Tuning a minibinder against a BON domain-containing protein

The surface this binder covers is mostly one side of a helix. Alanines, serines and a cysteine form a low strip along it, charged residues sit at the margins, and a short stretch of a second helix completes the site. The target is a BON domain-containing protein from Ensifer, and the sequence here may be just one domain of it.

Target sequence: MVLIAPDGGRPQERSADAAALLASIRCAVSSETTFDTGGLCFRLLGDVVIIEGVLRERDASDTIRRIAEEIAGAERVIVRIGCPLDLPEAK

The starting design is an 82-residue minibinder: SLVRKLMKEILAIAEKIGENGFKEEVKEIIKMLKKLSEKQLKRMSKYAKKMLKMHKEEGLPSESALSTMRNVIKYAARKGNN

Here is the predicted structure of the unmutated complex.
């Protein structure tokens, strides 16, 4: 059954839609925060946006999750951001 | 006026991203920007500059970058009046 009715044409670019979603979140996060977010990685796994990295800001995870969920949708965001200030380091 | 200045700035960025194509998308952006307050437009000016950098530095395609602009306009409108 390869004959699927075209209903608005998603034959173009799935990666373009994903890229736009991730770019929207990156743009909002970098613009709405006062700390450097350049060390974050954003990726899409299915319908879920994954935001990972290490930041020196203790409240970064909550802030970033709130911003990202407004764009991607509630419960569509996983944030895994470590803060070196909370971790014992061998240095 | 500052509103007019901000509108022109954001539209110039959108046109750079679209590379003089995507006129329908740019018209939609104009329409959406007209609904924004001065505060929201200041916020959108910051977003537009970052979008241009993503397009130029990260290779974000024009179509995706203009879609992103529309998305962040909606986001800016929701955050706006505080």
């Amino acid at each position: 059954m390869v004959l699927i009715a075209p209903d608005g044409g998603r034959p173009q670019e799935r990666s373009a839609d994903a890229a736009a979603l991730l770019a929207s979140i990156r743009c909002a996060v970098s613009s709405e925060t006062t700390f450097d977010t350049g060390g974050l990685c954003f990726r899409l796994l299915g319908d879920v946006v994954i935001i990972e990295g290490v930041l020196r800001e203790r409240d970064a995870s909550d802030t970033i999750r709130r911003i990202a969920e407004e764009i991607a949708g509630a419960e569509r965001v996983i944030v895994r951001i470590g803060c070196p200030l909370d971790l014992p380091e061998a240095k | 006026s500052l509103v007019r200045k901000l509108m022109k700035e954001i539209l110039a960025i959108a046109e750079k991203i679209g590379e003089n194509g995507f006129k329908e998308e740019v018209k939609e952006i104009i329409k959406m920007l007209k609904k924004l307050s001065e505060k929201q437009l200041k916020r959108m000016s910051k977003y537009a500059k970052k979008m241009l950098k993503m397009h130029k530095e990260e290779g974000l395609p024009s179509e995706s970058a203009l879609s992103t602009m529309r998305n962040v306009i909606k986001y800016a409108a929701r955050k706006g009046n505080n």

The binder meets this surface with its third and fourth helices. Helix 3 lies along the target from A23 to E32, while helix 4 runs from the target's A16 past S24 and on to E70 and I71.

All structures and binding effects below are computed rather than measured, so however believable, they remain predictions. At each step, a script picks one or more mutations and applies them to the running best, and the variant is compared with that design.

Step 1. L60M+S64W changes two binder residues together. L60, in the loop before helix 4, rests against the target's A19, and S64, in helix 4, hydrogen bonds to the backbone of the target's A16. The modelled interface deteriorates sharply, and both mutations are dropped. The variant has no reliable predicted placement on the target. Tryptophan may be too bulky for a spot where serine reaches the target's backbone, but the effects of the two mutations cannot be separated.

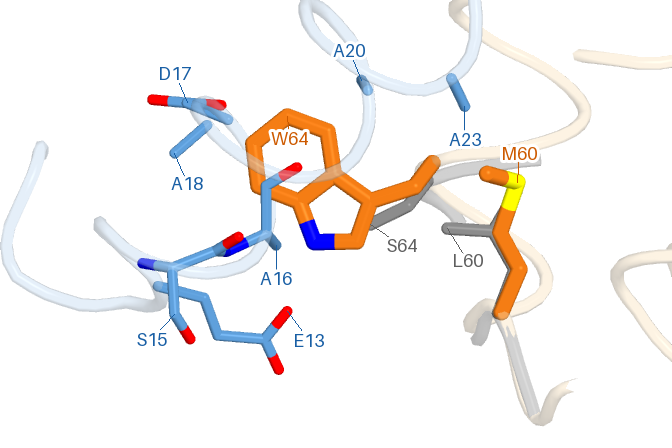
L60M+S64W laid onto the earlier design's pose near target residues including S15, A16, D17 and A20, with old side chains gray, new ones orange and target residues blue. Only one of the repeated predictions is pictured each time, with dashes for its possible hydrogen bonds; the text counts only contacts that most of the models share.

Step 2. Y47S replaces a helix 3 tyrosine that lies against the target's C27, S31 and E32 and hydrogen bonds to E32. The modelled interaction gets much weaker, so Y47 stays. No trustworthy bound arrangement emerges for the variant. Serine keeps a hydroxyl group, but it is probably too short to reach E32 or cover the surface under the ring.

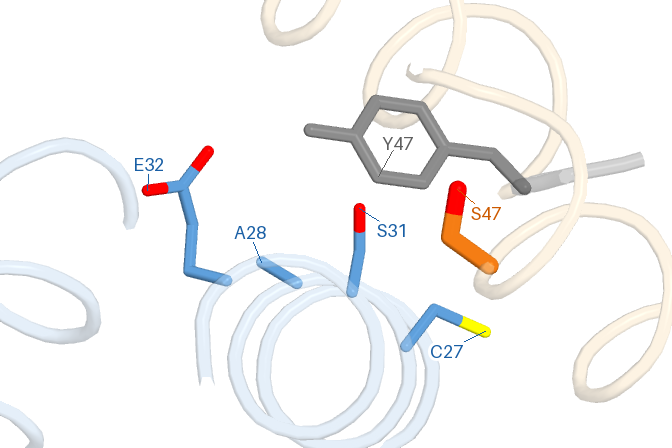
Y47S beside the target's C27, A28, S31 and E32.

Step 3. One turn along helix 3, K50H alters a lysine that touches the target's S31. The result is a far weaker modelled interaction, and the starting design remains the running best. The variant cannot be placed with any certainty. A plausible reason is that histidine's short, rigid side chain cannot follow the target's surface as a flexible lysine can.

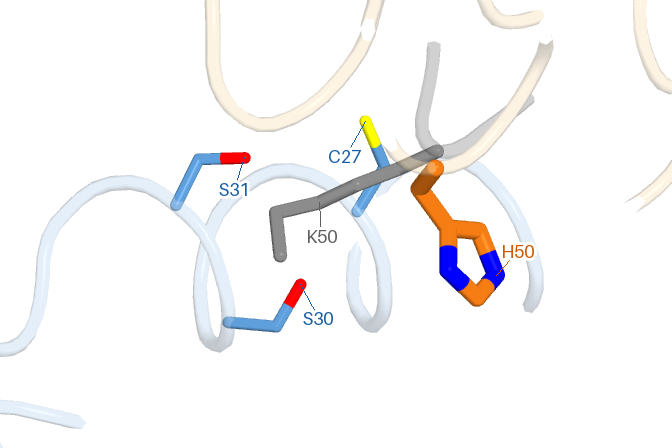
K50H laid onto the earlier design's pose, with the target's C27, S30 and S31.

Step 4. The binder's E58, in helix 3, forms a salt bridge with the target's R26, and E58W exchanges it for tryptophan. The modelled interface deteriorates badly, and the glutamate is retained. The prediction settles on no dependable pose. Losing the charge pair, adding a large ring, or both could be responsible.

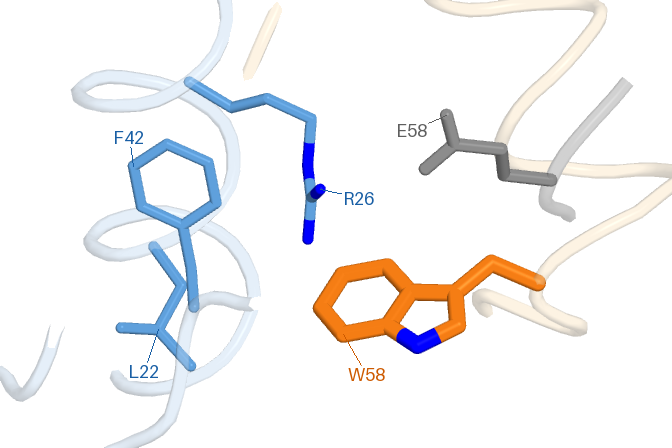
E58W with the target's L22, R26 and F42.

Step 5. V72L adds one carbon to a helix 4 side chain that sits against the target's S24. The modelled interface improves greatly, and this variant becomes the running best. L72 still touches S24 and now reaches C27 too. Elsewhere, the binder's K46 gains a salt bridge with the target's E32, while the binder's Y75 loses its contact with that glutamate. The target's side chains are small here, so leucine probably fills space that valine leaves open.

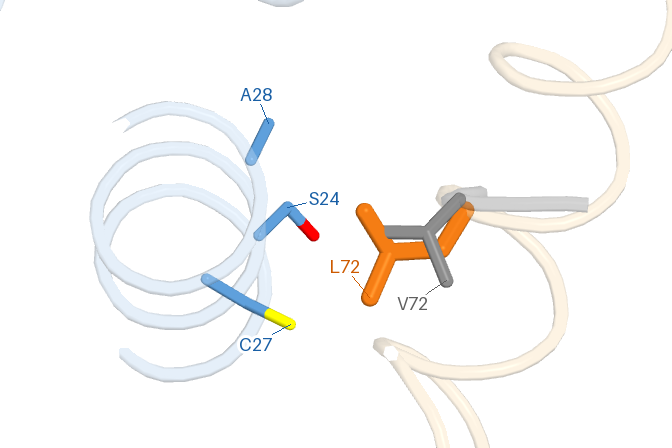
V72L facing the target's S24, C27 and A28.

Step 6. K50Q puts glutamine in place of the binder's lysine, which in the running best touches the target's C27, S30 and S31. The modelled interaction is about as strong as before, and K50 is kept. Glutamine contacts C27 and hydrogen bonds to S30. Other contacts shift: the binder's S64 meets A20 and its R78 pairs with E70, but K46 loses its salt bridge, and Y47 and M51 come away from the target's C27. The gains and losses may cancel. Taken with histidine, the result suggests that flexibility matters more here than positive charge.

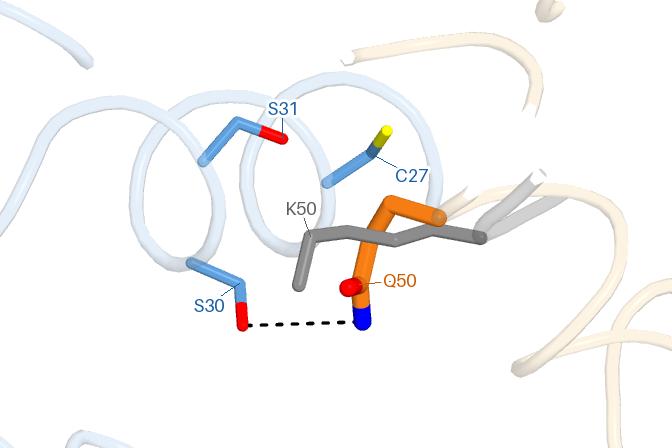
K50Q next to the target's C27, S30 and S31.

Step 7. S67L changes a helix 4 serine that only grazes the target's A20. The modelled interaction gets stronger, and L67 is carried forward with L72. The leucine lies across the target's A16 and A20, and the binder's K46 picks up contact with S31, including a hydrogen bond to its backbone. Alanine methyl groups form a small nonpolar patch, which leucine likely covers better than serine can.

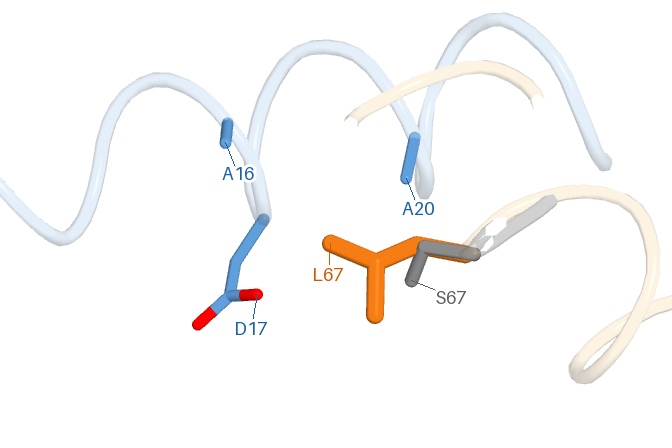
S67L with the target's A16, D17 and A20.

Step 8. L67Y swaps that leucine, resting on the target's A16 and A20, for tyrosine. The modelled interface deteriorates, so leucine stays. Tyrosine touches A16 and D17 but gives up A20, and the salt bridge between the binder's K46 and the target's E32 disappears. The long, flat ring seems to fit the alanine patch less well than a compact aliphatic side chain.

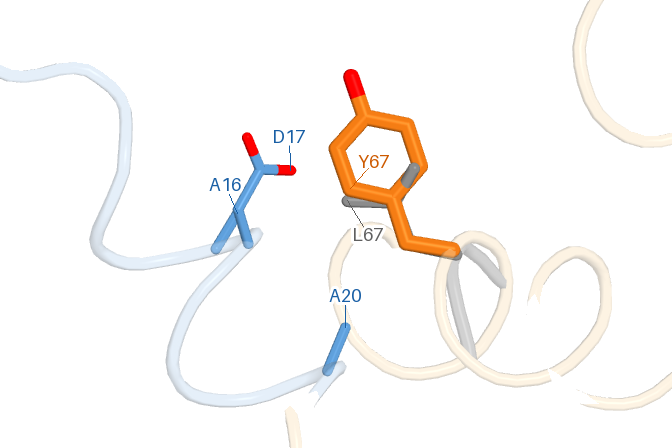
L67Y alongside the target's A16, D17 and A20.

Step 9. L2R puts a charge in the binder's helix 1, at a position with no consistent contact with the target. The modelled interaction is essentially unchanged, and the mutation is not adopted. Arginine finds no lasting partner on the target either, presumably because it is too far away.

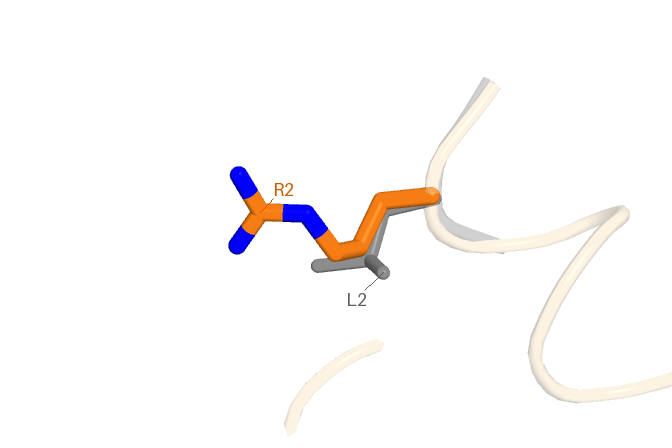
L2R, with no target residue near enough to be drawn.

Step 10. L2R+G18A combines the same mutation with another in helix 1, where neither original residue steadily touches the target. The modelled interface holds level, and the running best stays as it is. Neither new side chain engages the target. Alanine generally favors a helix more than glycine does, but no benefit shows in this comparison.

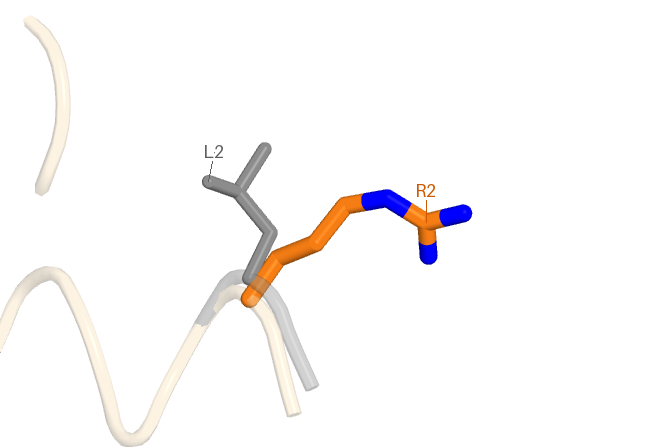
L2R in the double mutant, with no target residue within drawing range.

Step 11. R78N shortens a helix 4 arginine that hydrogen bonds to the backbone of the target's E70. There is little change in the modelled interaction, and R78 stays in the running best. Asparagine makes no steady contact with the target, and the binder's K46 loses its salt bridge with E32. These polar contacts apparently add little, perhaps because water competes for them.

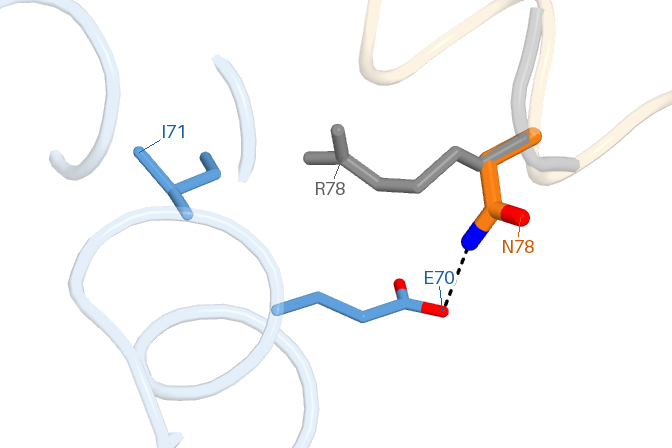
R78N near the target's E70 and I71.

Step 12. M51I+T68L alters both contact helices. The binder's M51 touches the target's C27, while T68 sits against A20, A23 and S24 and hydrogen bonds to the backbone of A20. The modelled interface deteriorates severely, and neither mutation is kept. I51 has no stable target contact, and L68 retains A23 and S24 but loses A20. The binder's K46 also lets go of S31 and E32. Leucine lacks threonine's hydroxyl and may crowd a close approach, though the loss cannot be assigned to either mutation alone.

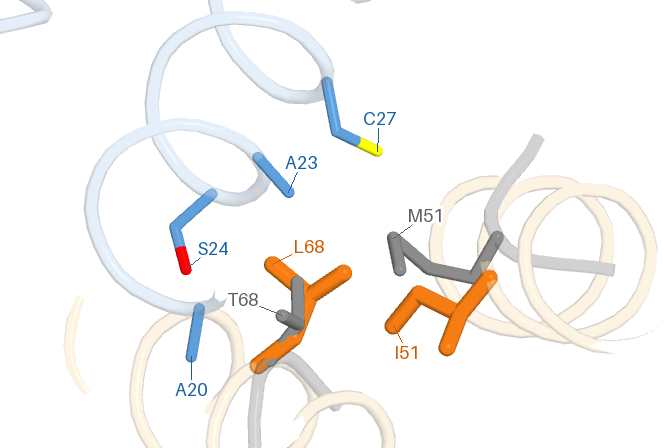
M51I+T68L with the target's A20, A23, S24 and C27.

Step 13. L72V restores valine where the binder's leucine touches the target's S24 and C27. The modelled interaction becomes far weaker, and L72 is retained. With valine, the binder has no convincing predicted position on the target, even with L67 present. This agrees with step 5 and supports the idea that leucine's extra reach matters.

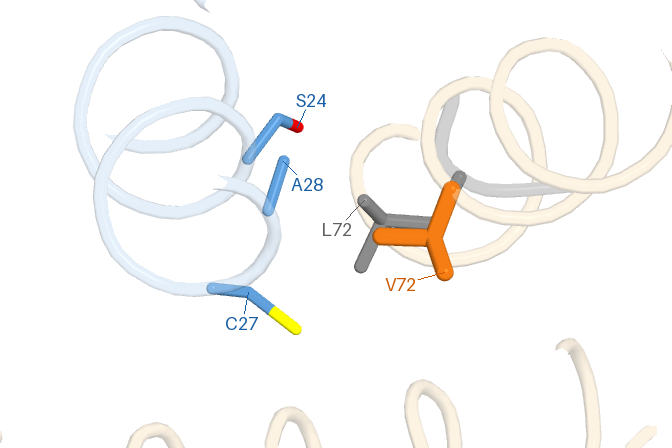
L72V opposite the target's S24, C27 and A28.

Step 14. Y47Q substitutes glutamine for the tyrosine that covers the target's C27, S31 and E32 and hydrogen bonds to E32. A large deterioration of the modelled interface follows, so tyrosine stays. Glutamine touches and hydrogen bonds to S31 but misses C27 and E32. The binder's Y75 gains contact with E32, while its K46 loses both S31 and E32. Since serine also fares poorly here, a polar group alone seems unable to replace the ring's breadth and reach.

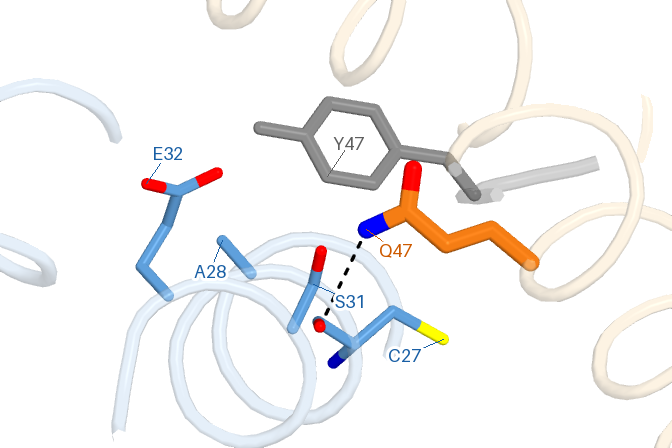
Y47Q with the target's C27, A28, S31 and E32.

Step 15. M51V+R78I replaces the binder's methionine against the target's C27 and its arginine bonded to the backbone of E70. The modelled interface improves, and both mutations enter the running best. V51 only brushes C27, I78 hardly reaches E70, and the binder's S64 now nestles against A16. These contacts do not readily explain the gain, and this step alone cannot say which mutation supplies it.

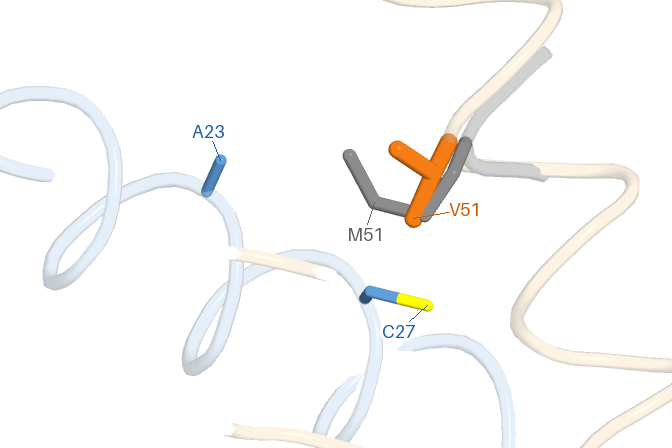
M51V near the target's A23 and C27.

Step 16. I78N puts a polar side chain in place of the binder's isoleucine, which just skims the target's E70. The modelled interaction stays about the same, and I78 remains. Asparagine again has no persistent contact with the target, which suggests that a nonpolar residue is not needed here.

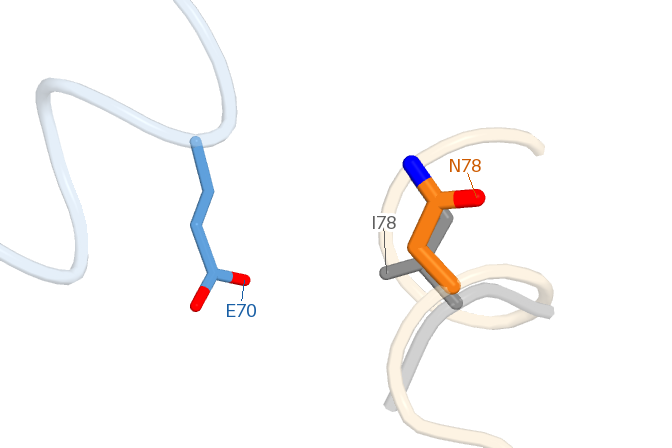
I78N and the target's E70.

Step 17. I78R exchanges the same lightly touching isoleucine for the original arginine. The modelled interface neither improves nor deteriorates appreciably, so the running best is unchanged. Arginine hydrogen bonds to the backbone of the target's E70 and forms a salt bridge with its side chain, to no evident benefit. This variant differs from the step 7 design only by M51V, so valine appears to account for the gain in step 15. Its smaller size may let the helices settle more comfortably against the target.

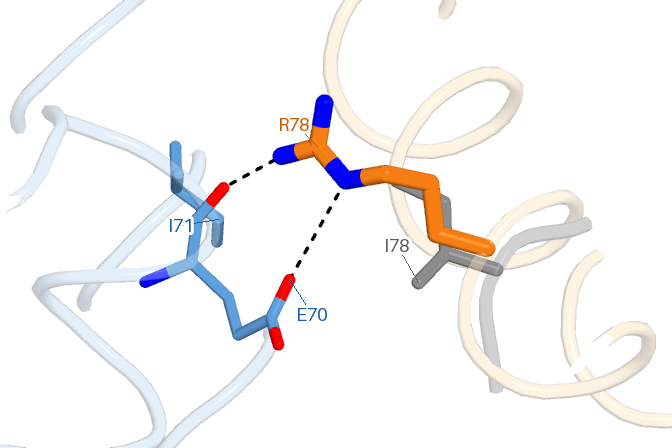
I78R beside the target's E70 and I71.

Step 18. K46R changes a helix 3 lysine that lies against the target's S31 and forms a salt bridge with E32. The strength of the modelled interaction hardly moves, and lysine is kept. Arginine preserves the salt bridge but not the contact with S31, so either positive side chain seems to serve.

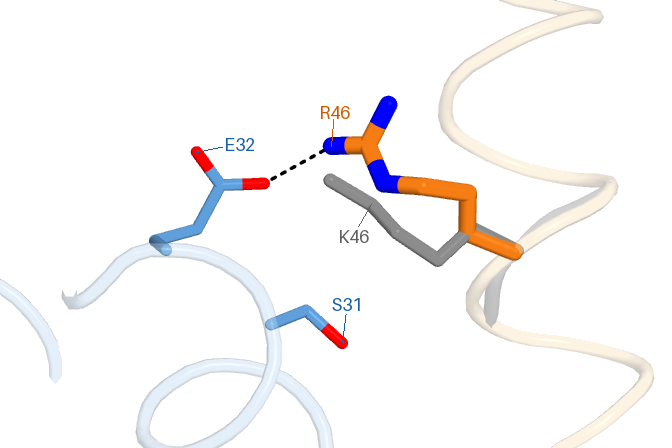
K46R with the target's S31 and E32.

The best design overall is the one from step 15, which carries M51V+S67L+L72 in place of V72, together with R78I. Its modelled interaction is far stronger than the starting design's, and its interface is predicted with confidence.

Final sequence: SLVRKLMKEILAIAEKIGENGFKEEVKEIIKMLKKLSEKQLKRMSKYAKKVLKMHKEEGLPSESALLTMRNLIKYAAIKGNN

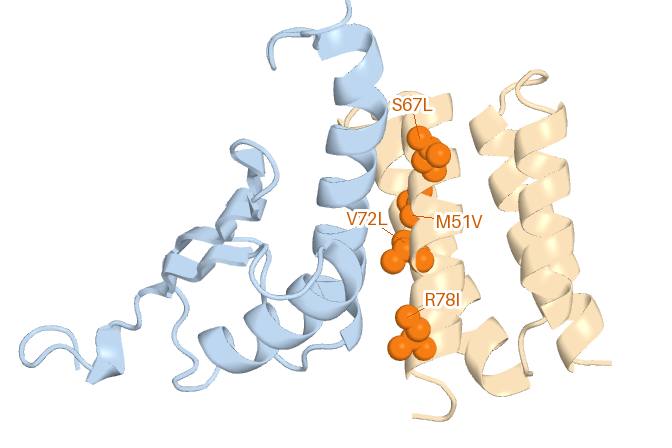
The whole final complex, with the target pale blue, the binder pale orange and the side chains that differ from the start shown as orange spheres.

What does this target want from a binder? The predictions favor well-sized nonpolar side chains over its strip of small residues. The clearest case is leucine at binder position 72, reaching the target's S24 and C27. Leucine at 67, over A16 and A20, does better than serine or tyrosine, and valine appears preferable to methionine at 51. At 47, the predictions favor a tyrosine that spans the target's C27 and S31 and hydrogen bonds to E32.

Around that center, they favor a flexible polar residue, lysine or glutamine, at binder position 50, and glutamate over tryptophan at 58, opposite the target's R26. The binder's S64 and T68 hydrogen bond to the target's backbone and look worth keeping, though each is changed only as part of a pair. Its R43, M54, N71 and Y75 also line the modelled interface but are untested. Position 46 accepts lysine or arginine, position 78 tolerates arginine, asparagine or isoleucine, and the helix 1 mutations make little difference.

The changes the predictions count against are shrinking L72 to valine, trading Y47 for a smaller polar residue, and placing a ring at binder position 50, 58 or 67. On this low surface, they favor side chains that are just large enough to cover the target without crowding it.